# Reading the interface of a minibinder against an Actinomadura protein

The starting design is a 63-residue minibinder whose two helices lie against the CATRA-associated small protein domain-containing protein from Actinomadura, or possibly one domain of it.

Target: MEKPLQAEAIGILREVLEWRLPRVRWERVERRLDDVAGALAEGDPANLRNAVYALELSGPDRAARIEDVLVLAPPPPTRERVGELVHRLESSVETPPAQVASGREDDASAG

Starting design: NNLDAAKPAGVLTRAEAIREITEDLELFVLANPGASLEEKREFVRREMRLYARLFRRQAEAQQ

The two are predicted to dock like this:
């Protein structure tokens, strides 16, 4: 039920790390990542689904259809945010005895 | 409504969509300075279809 959504969200989040976008589009992506974080904090599957749809729409598929403008790899704060969200999603799906170990010491995020 | 933080979490507003389509059109024009008016209109139509699909999916997810 929610596992397909969580897997989709993790997949899209990992794809973000490979995206190349203009600066203004990274600002859009960051707003969508905030929406994902909020939905996870609320534990609301409908909001998570909505945030994932909006994040997916924000990808280069839309900007890349035009000739290239100056594009950038993800800014460092964006990469950290993506990693934090993947970790939170993996924690909510995985329930092994050592679930907490997947977080590593640097997951003490600014969250 | 520039502070879309008051919206339901994860739901894109119409105002946000219009801003994002405008941003994308500006990028398209910058990347394609010779684009005709019809090419710009077709780009906007495609963007509008993508956002319409998103709004439909969001409405379904809120059920």
């Amino acid at each position: 039920m929610e596992k397909p959504l969580q897997a989709e969200a993790i997949g899209i989040l990992r794809e973000v790390l490979e995206w190349r976008l203009p600066r203004v589009r990274w600002e859009r992506v960051e707003r969508r990542l905030d929406d994902v974080a909020g939905a996870l904090a609320e534990g609301d599957p409908a909001n998570l689904r909505n945030a994932v749809y909006a994040l997916e729409l924000s990808g280069p598929d839309r900007a890349a259809r035009i000739e290239d403008v100056l594009v950038l790899a993800p800014p460092p704060p964006t990469r950290e945010r993506v990693g934090e969200l993947v970790h939170r999603l993996e924690s909510s799906v995985e329930t092994p005895p050592a679930q907490v170990a997947s977080g590593r010491e640097d997951d003490a995020s600014a969250g | 409504n520039n502070l879309d933080a008051a919206k339901p979490a994860g739901v894109l507003t119409r105002a946000e969509a219009i801003r994002e389509i405008t941003e994308d059109l500006e990028l398209f024009v910058l990347a394609n300075p010779g684009a005709s008016l019809e090419e710009k209109r077709e780009f906007v139509r495609r963007e509008m279809r993508l956002y319409a699909r998103l709004f439909r999916r969001q409405a379904e997810a809120q059920q």

On the binder's first helix, Glu16, Glu20, Glu23 and Asp24 face the target's Arg25, Arg28, Arg31 and Arg32, while Leu27 rests against target Pro22, Val24 and their neighbors. The second helix runs past target Leu57, Tyr53, Asn50 and Asn47.

All structures and binding effects here are computed rather than measured, and they may be mistaken. Each step mutates the working design, the best one found up to that point.

## Glutamate 23 to tyrosine

The binder's Glu23 leans on target Val24 and forms a salt bridge with Arg28. Does tyrosine here bring a gain, a loss or no change?

A large predicted loss. The binder no longer settles into a reliable position, and the mutation is dropped. Tyrosine removes a negative charge, and its ring may be too bulky for this spot.

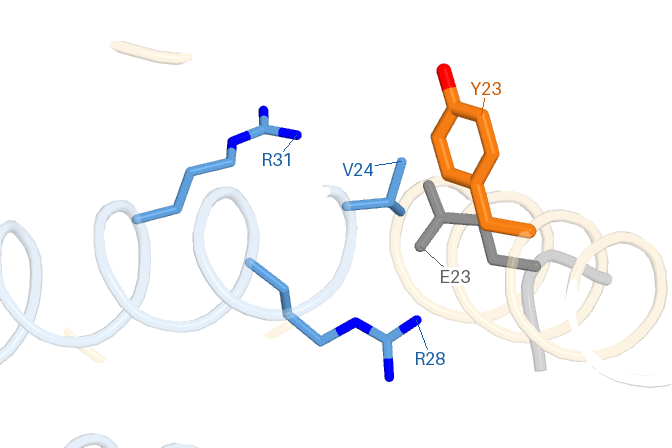
Glutamate 23 to tyrosine beside target Val24, Arg28 and Arg31, with the old side chain gray, the new one orange and target residues blue. These views use one predicted model apiece and draw its polar contacts as dashes; the text goes by what most predictions agree on, which may be fewer bonds.

## Glutamate 16 to aspartate

The binder's Glu16 pairs with target Arg32. Is shortening it to aspartate likely to harm binding?

No, it is predicted to help, and Asp16 joins the working design. Yet it makes no lasting contact with the target. Elsewhere, binder Ala61 reaches target Ala46, while salt bridges to target Arg62 and a contact with Ile66 disappear. These changes do not explain the gain.

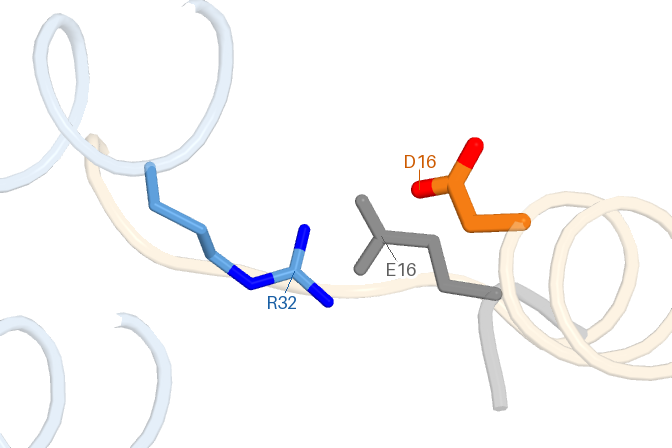
Glutamate 16 to aspartate near target Arg32.

## Leucine 54 to glutamine

The binder's Leu54 sits against target Tyr53, Ala54 and Leu57. If glutamine were the only difference, would binding stay the same?

Yes, roughly, by prediction, so leucine stays. Gln54 still meets target Tyr53 and Leu57, and binder Leu12 takes up the contact with Ala54. The site seems to tolerate a polar side chain of similar size.

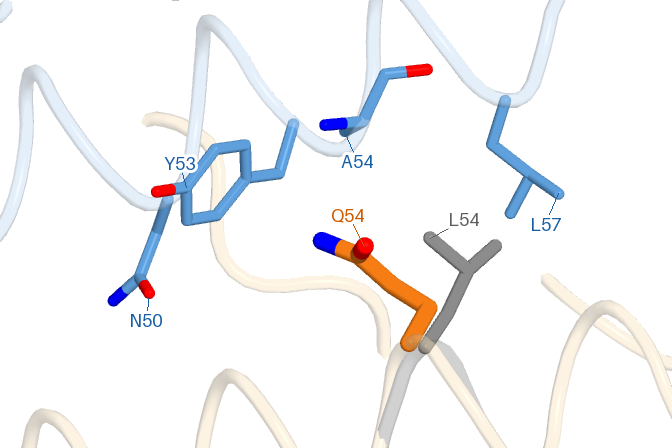
Leucine 54 to glutamine among target Asn50, Tyr53, Ala54 and Leu57, with the old binder overlaid on the new pose.

## Glutamine 58 to tyrosine

The binder's Gln58 only grazes target Asn50 at this stage. True or false: tyrosine here changes binding very little.

False; predicted binding deteriorates sharply, and glutamine stays. Tyr58 does lie against Asn50, but binder Leu27 loses target Arg25, and binder Ala61 loses Ala46. The ring may nudge the binder out of its seat.

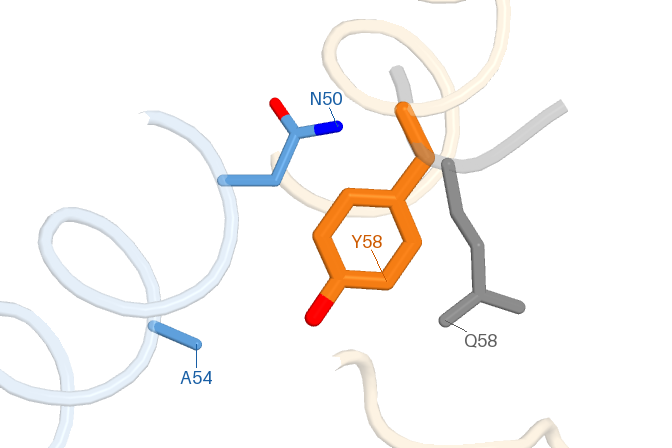
Glutamine 58 to tyrosine beside target Asn50 and Ala54.

## Glutamate 20 to lysine

The binder's Glu20 forms salt bridges with target Arg28, Arg31 and Arg32, and also meets Arg28 through close packing and a backbone hydrogen bond. Gain, loss or no change from lysine?

A large predicted loss, with no dependable binding pose, so lysine is discarded. A positive charge among these arginines probably turns attraction into repulsion.

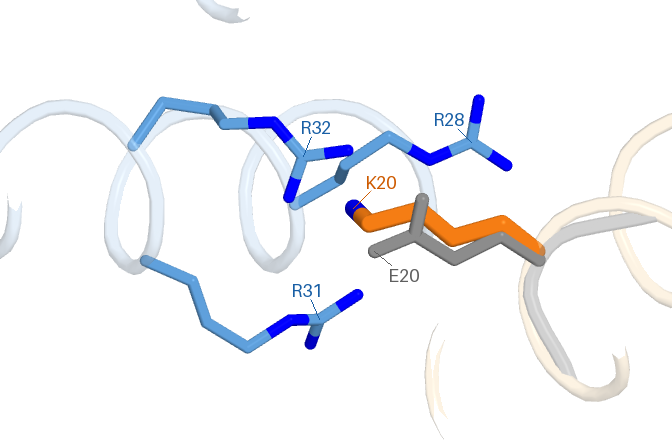
Glutamate 20 to lysine near target Arg28, Arg31 and Arg32, with the variant overlaid on the earlier design's pose.

## Glutamate 20 to aspartate

The same binder glutamate, still paired with target Arg28, Arg31 and Arg32, now becomes aspartate. Is that likely to be harmful?

No, the prediction improves, and Asp20 is carried forward. It keeps all of the glutamate's contacts, while binder Ala9 now meets target Ala39 and binder Gln58 settles against Asn50. A shorter acid may hold the same charge pairs with less flexibility to give up.

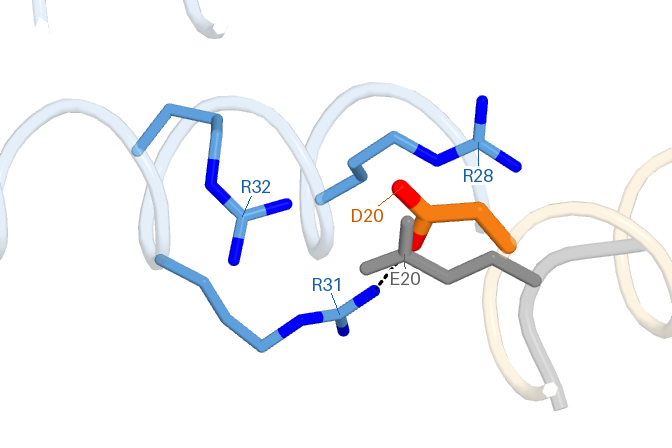
Glutamate 20 to aspartate among target Arg28, Arg31 and Arg32.

## Alanine 6 to aspartate

Ala6, in the binder's opening loop, has no stable contact with the target. With aspartate as the only difference, would binding remain the same?

Yes, the prediction is about level, and alanine stays. Asp6 also finds no partner, which probably leaves its charge with little to do.

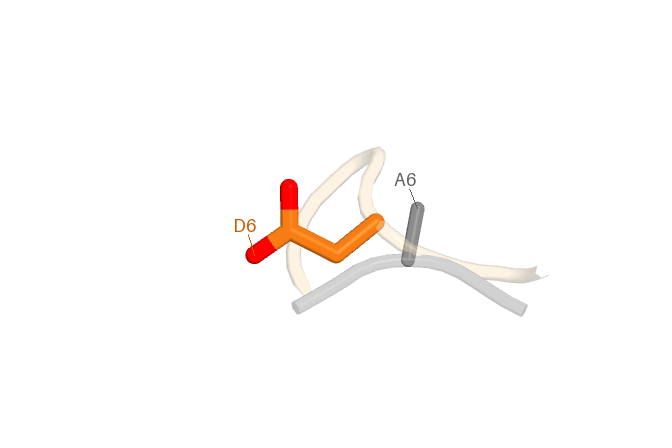
Alanine 6 to aspartate, with no target residue near enough to be drawn.

## Aspartate 20 to glycine and arginine 57 to alanine

The binder's Asp20 engages target Arg28, Arg31 and Arg32, and its Arg57 lies along target Tyr53. True or false: glycine at 20 with alanine at 57 changes binding very little.

False; predicted binding falls steeply, no convincing pose remains, and neither mutation is kept. Lost charge pairs, lost contact with the ring and glycine's tendency to loosen helices could all contribute, and this step cannot separate them.

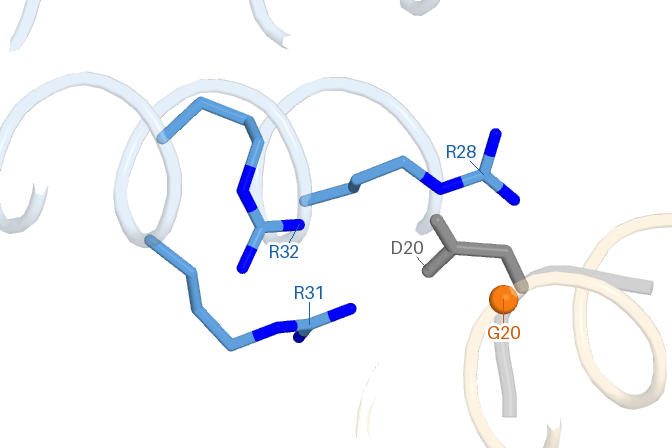
Aspartate 20 to glycine beside target Arg28, Arg31 and Arg32.

## Arginine 57 to methionine

The binder's Arg57 rests on the ring of target Tyr53. Does methionine give a gain, a loss or no change?

A predicted loss, so arginine stays. Met57 still touches Tyr53, though binder Ala9 loses target Ala39. Arginine's flat, charged tip may suit an aromatic ring better than an uncharged chain does.

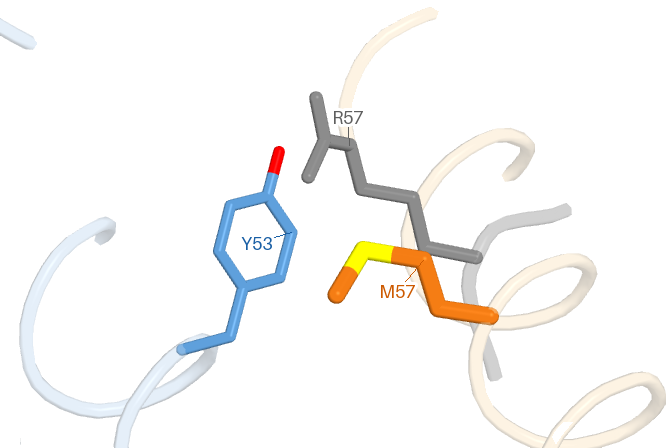
Arginine 57 to methionine against target Tyr53.

## Glutamate 23 to aspartate and alanine 61 to glycine

The binder's Glu23 now touches target Val24 and pairs with Arg28 and Arg31, while its Ala61 brushes target Ala46 and Asn50. Are aspartate at 23 and glycine at 61 likely to hurt?

No, together they are predicted to help, and both enter the working design. Asp23 keeps Val24 but gives up the salt bridges, Gly61 just skims Ala46, and binder Leu54 loses target Leu57. The contacts offer no clear reason, and neither mutation can be credited alone.

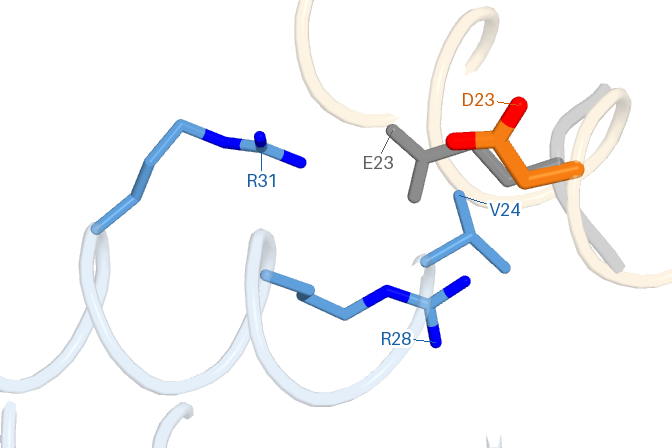
Glutamate 23 to aspartate near target Val24, Arg28 and Arg31.

## Aspartate 16 to glutamate

The binder's Asp16 has no regular partner on the target. If glutamate returned here and nothing else changed, would binding remain the same?

No, it is predicted to decrease, and aspartate stays. Glu16 regains the salt bridge with target Arg32 but also comes close to the negative Asp35. That repulsion may offset the bridge, although it was not evident in the starting design.

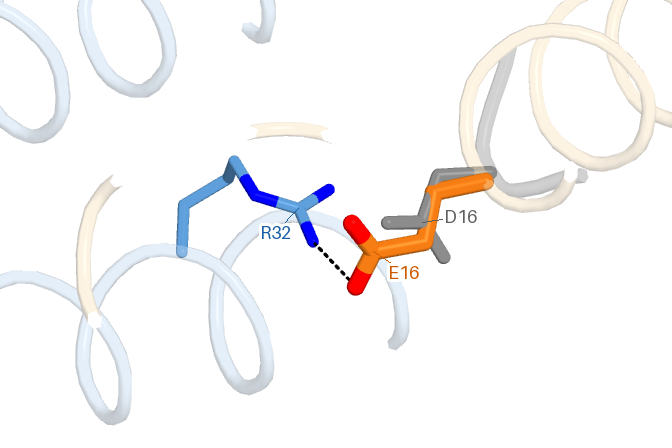
Aspartate 16 to glutamate near target Arg32.

## Aspartate 23 to tryptophan

The binder's Asp23 sits against target Val24. True or false: tryptophan here changes binding very little.

False; predicted binding deteriorates greatly, the pose becomes uncertain, and aspartate stays. As with tyrosine, a large neutral ring seems a poor substitute for an acid beside the target's arginines.

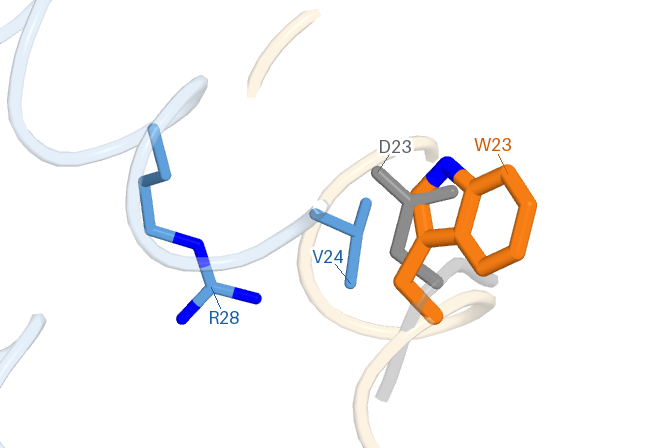
Aspartate 23 to tryptophan beside target Val24 and Arg28.

## Alanine 9 to proline and aspartate 16 to glutamate

The binder's Ala9 nestles against target Gly38 and makes a backbone hydrogen bond with Asn47, while its Asp16 has no steady partner. Gain, loss or no change from proline at 9 with glutamate at 16?

A predicted loss, and both are dropped. Pro9 keeps alanine's contacts and adds target Glu42. Glu16 again lies near both Arg32 and Asp35 of the target. Since that mutation lowers the prediction by itself, it may account for this decline.

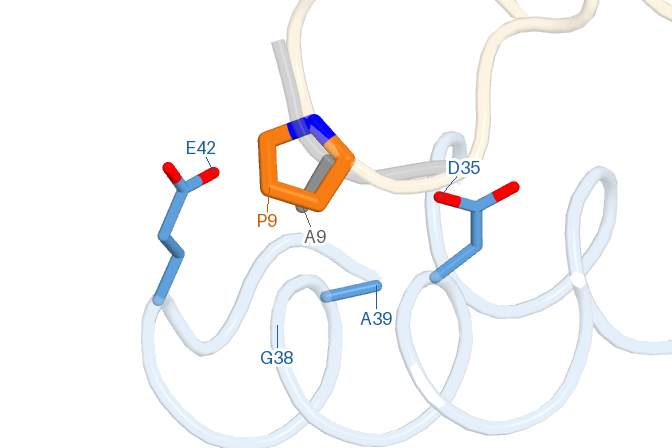
Alanine 9 to proline near target Asp35, Gly38, Ala39 and Glu42.

## Proline 8 to lysine

The binder's Pro8 makes only glancing contact with target Asn47. Is lysine likely to be harmful?

Yes, binding is predicted to weaken, so proline stays. Lys8 skims target Gly38 and Glu42 without forming a salt bridge. Proline's rigidity may help hold this loop in shape.

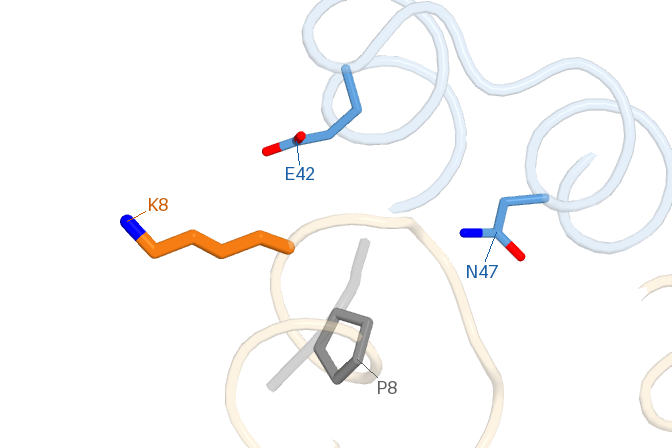
Proline 8 to lysine near target Glu42 and Asn47.

## Aspartate 20 to alanine

The binder's Asp20 pairs with target Arg28, Arg31 and Arg32. Were alanine the only difference, would binding hold steady?

No, it is predicted to drop sharply, and aspartate stays. Ala20 keeps the packing and backbone hydrogen bond with Arg28 but loses the salt bridges. Together with the lysine result, this suggests that negative charge is what the position chiefly supplies.

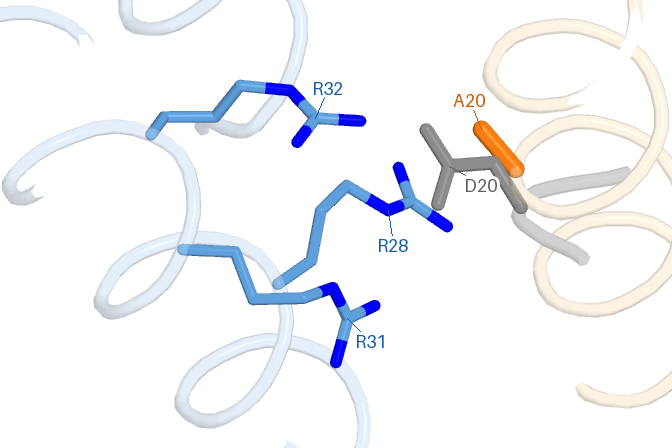
Aspartate 20 to alanine among target Arg28, Arg31 and Arg32.

## Glutamine 58 to glutamate

The binder's Gln58 now lies against target Asn50 and hydrogen bonds to it. True or false: glutamate here changes binding very little.

False; the predicted loss is large, and glutamine stays. Glu58 hardly reaches Asn50, binder Ala9 loses its hydrogen bond to target Asn47, and binder Asp20 loses target Arg31. With tyrosine also faring badly, the site seems to prefer a neutral amide, which can both donate and accept hydrogen bonds.

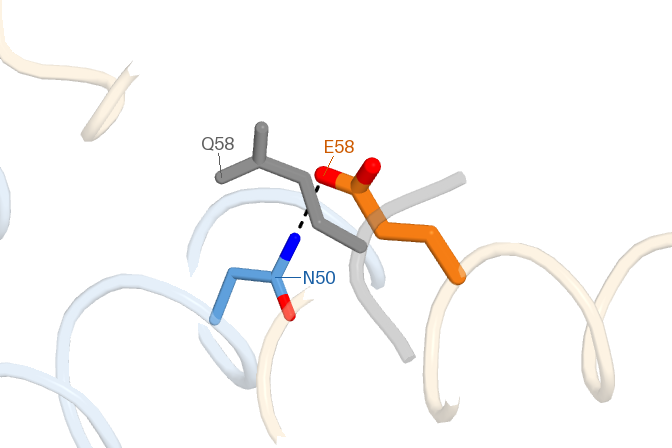
Glutamine 58 to glutamate beside target Asn50.

## Asparagine 2 to proline and alanine 9 to proline

The binder's Asn2 has no lasting target contact, and its Ala9 meets target Gly38 and Asn47. Do prolines at both positions bring a gain, a loss or no change?

Essentially no predicted change, so neither is adopted. Pro2 stays clear of the target, while Pro9 touches Gly38 and Glu42 but lacks the hydrogen bond to Asn47. Proline appears tolerable at 9, at least in this pairing.

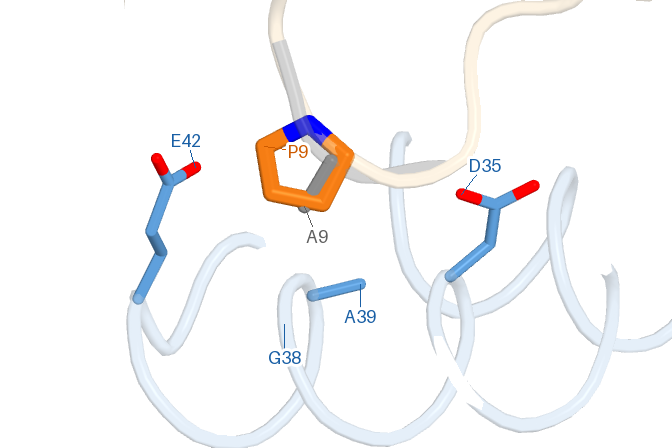
Alanine 9 to proline beside target Asp35, Gly38, Ala39 and Glu42.

## Aspartate 24 to phenylalanine and arginine 53 to lysine

The binder's Asp24 forms salt bridges with target Arg25 and Arg28, and its Arg53 lightly touches target Tyr53. Are phenylalanine at 24 and lysine at 53 likely to do harm?

Yes, the predicted harm is severe, no trustworthy pose emerges, and both are discarded. Replacing a paired acid with a bulky ring is the likelier cause, but neither mutation is tested alone.

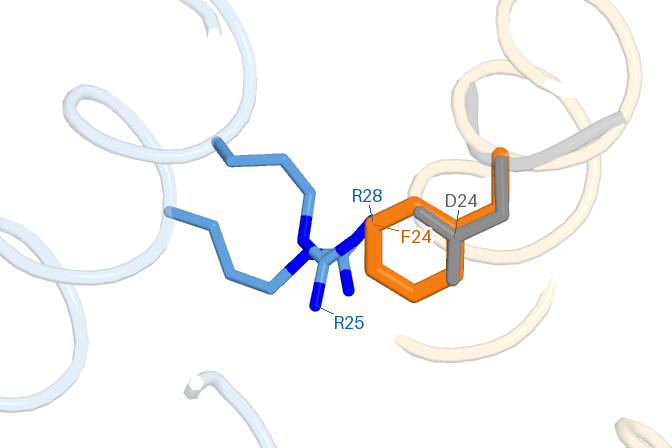
Aspartate 24 to phenylalanine near target Arg25 and Arg28, with the variant overlaid on the earlier design's pose.

## Alanine 9 to asparagine

The binder's Ala9 fits against target Gly38, its backbone bonded to Asn47. With asparagine as the sole difference, would binding remain the same?

No, it is predicted to fall a long way, and alanine stays. Asn9 only brushes target Gly38, Ala39, Glu42 and Asn47, and the hydrogen bond is gone. Given the proline results, this spot probably favors a compact, nonpolar side chain.

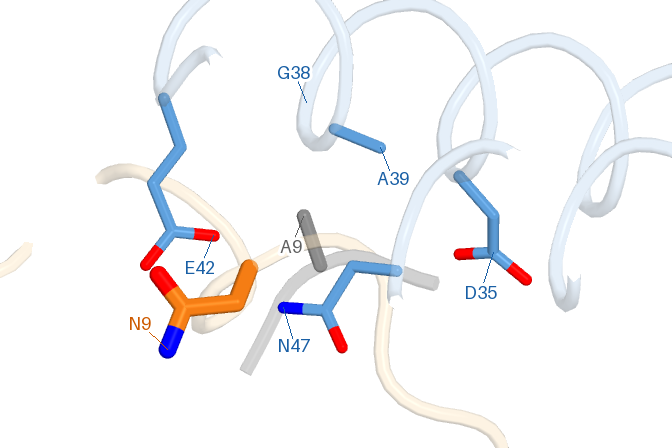
Alanine 9 to asparagine near target Asp35, Gly38, Ala39, Glu42 and Asn47.

## What this target wants from a binder

The best design carries aspartate in place of glutamate at 16, 20 and 23, and glycine in place of alanine at 61. It is predicted to bind far better than the starting design, with a confidently modelled interface.

Final design: NNLDAAKPAGVLTRADAIRDITDDLELFVLANPGASLEEKREFVRREMRLYARLFRRQAEGQQ

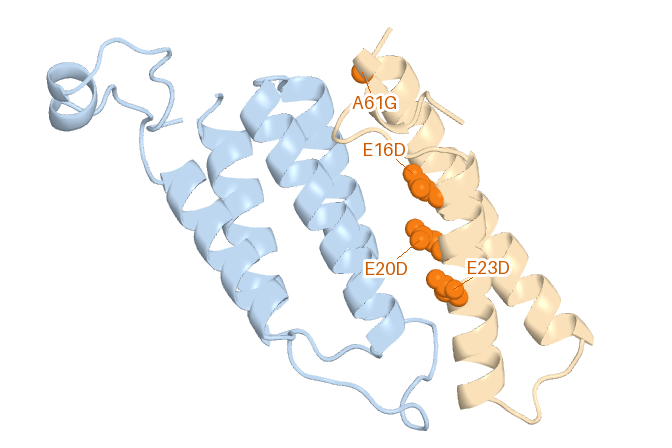
The whole final complex, with the target pale blue, the binder pale orange and side chains that differ from the start as orange spheres.

The predictions favor short acids on the binder's first helix, facing the target's arginines. The clearest case is Asp20, paired with target Arg28, Arg31 and Arg32. Asp24 probably plays a similar part with target Arg25 and Arg28, and Asp23 and Leu27 cover target Val24. At binder position 16, aspartate is preferred even though glutamate can make a salt bridge.

On the second helix, the predictions favor glutamine at 58 for target Asn50 and arginine at 57 for target Tyr53, while position 54 accepts leucine or glutamine. In the opening loop, they favor proline at 8 and a compact, nonpolar residue at 9 against target Gly38.

They argue against removing or reversing the charge at binder position 20, placing aromatic rings at 23 or 58 and probably 24, and using glutamate at 58 or asparagine at 9.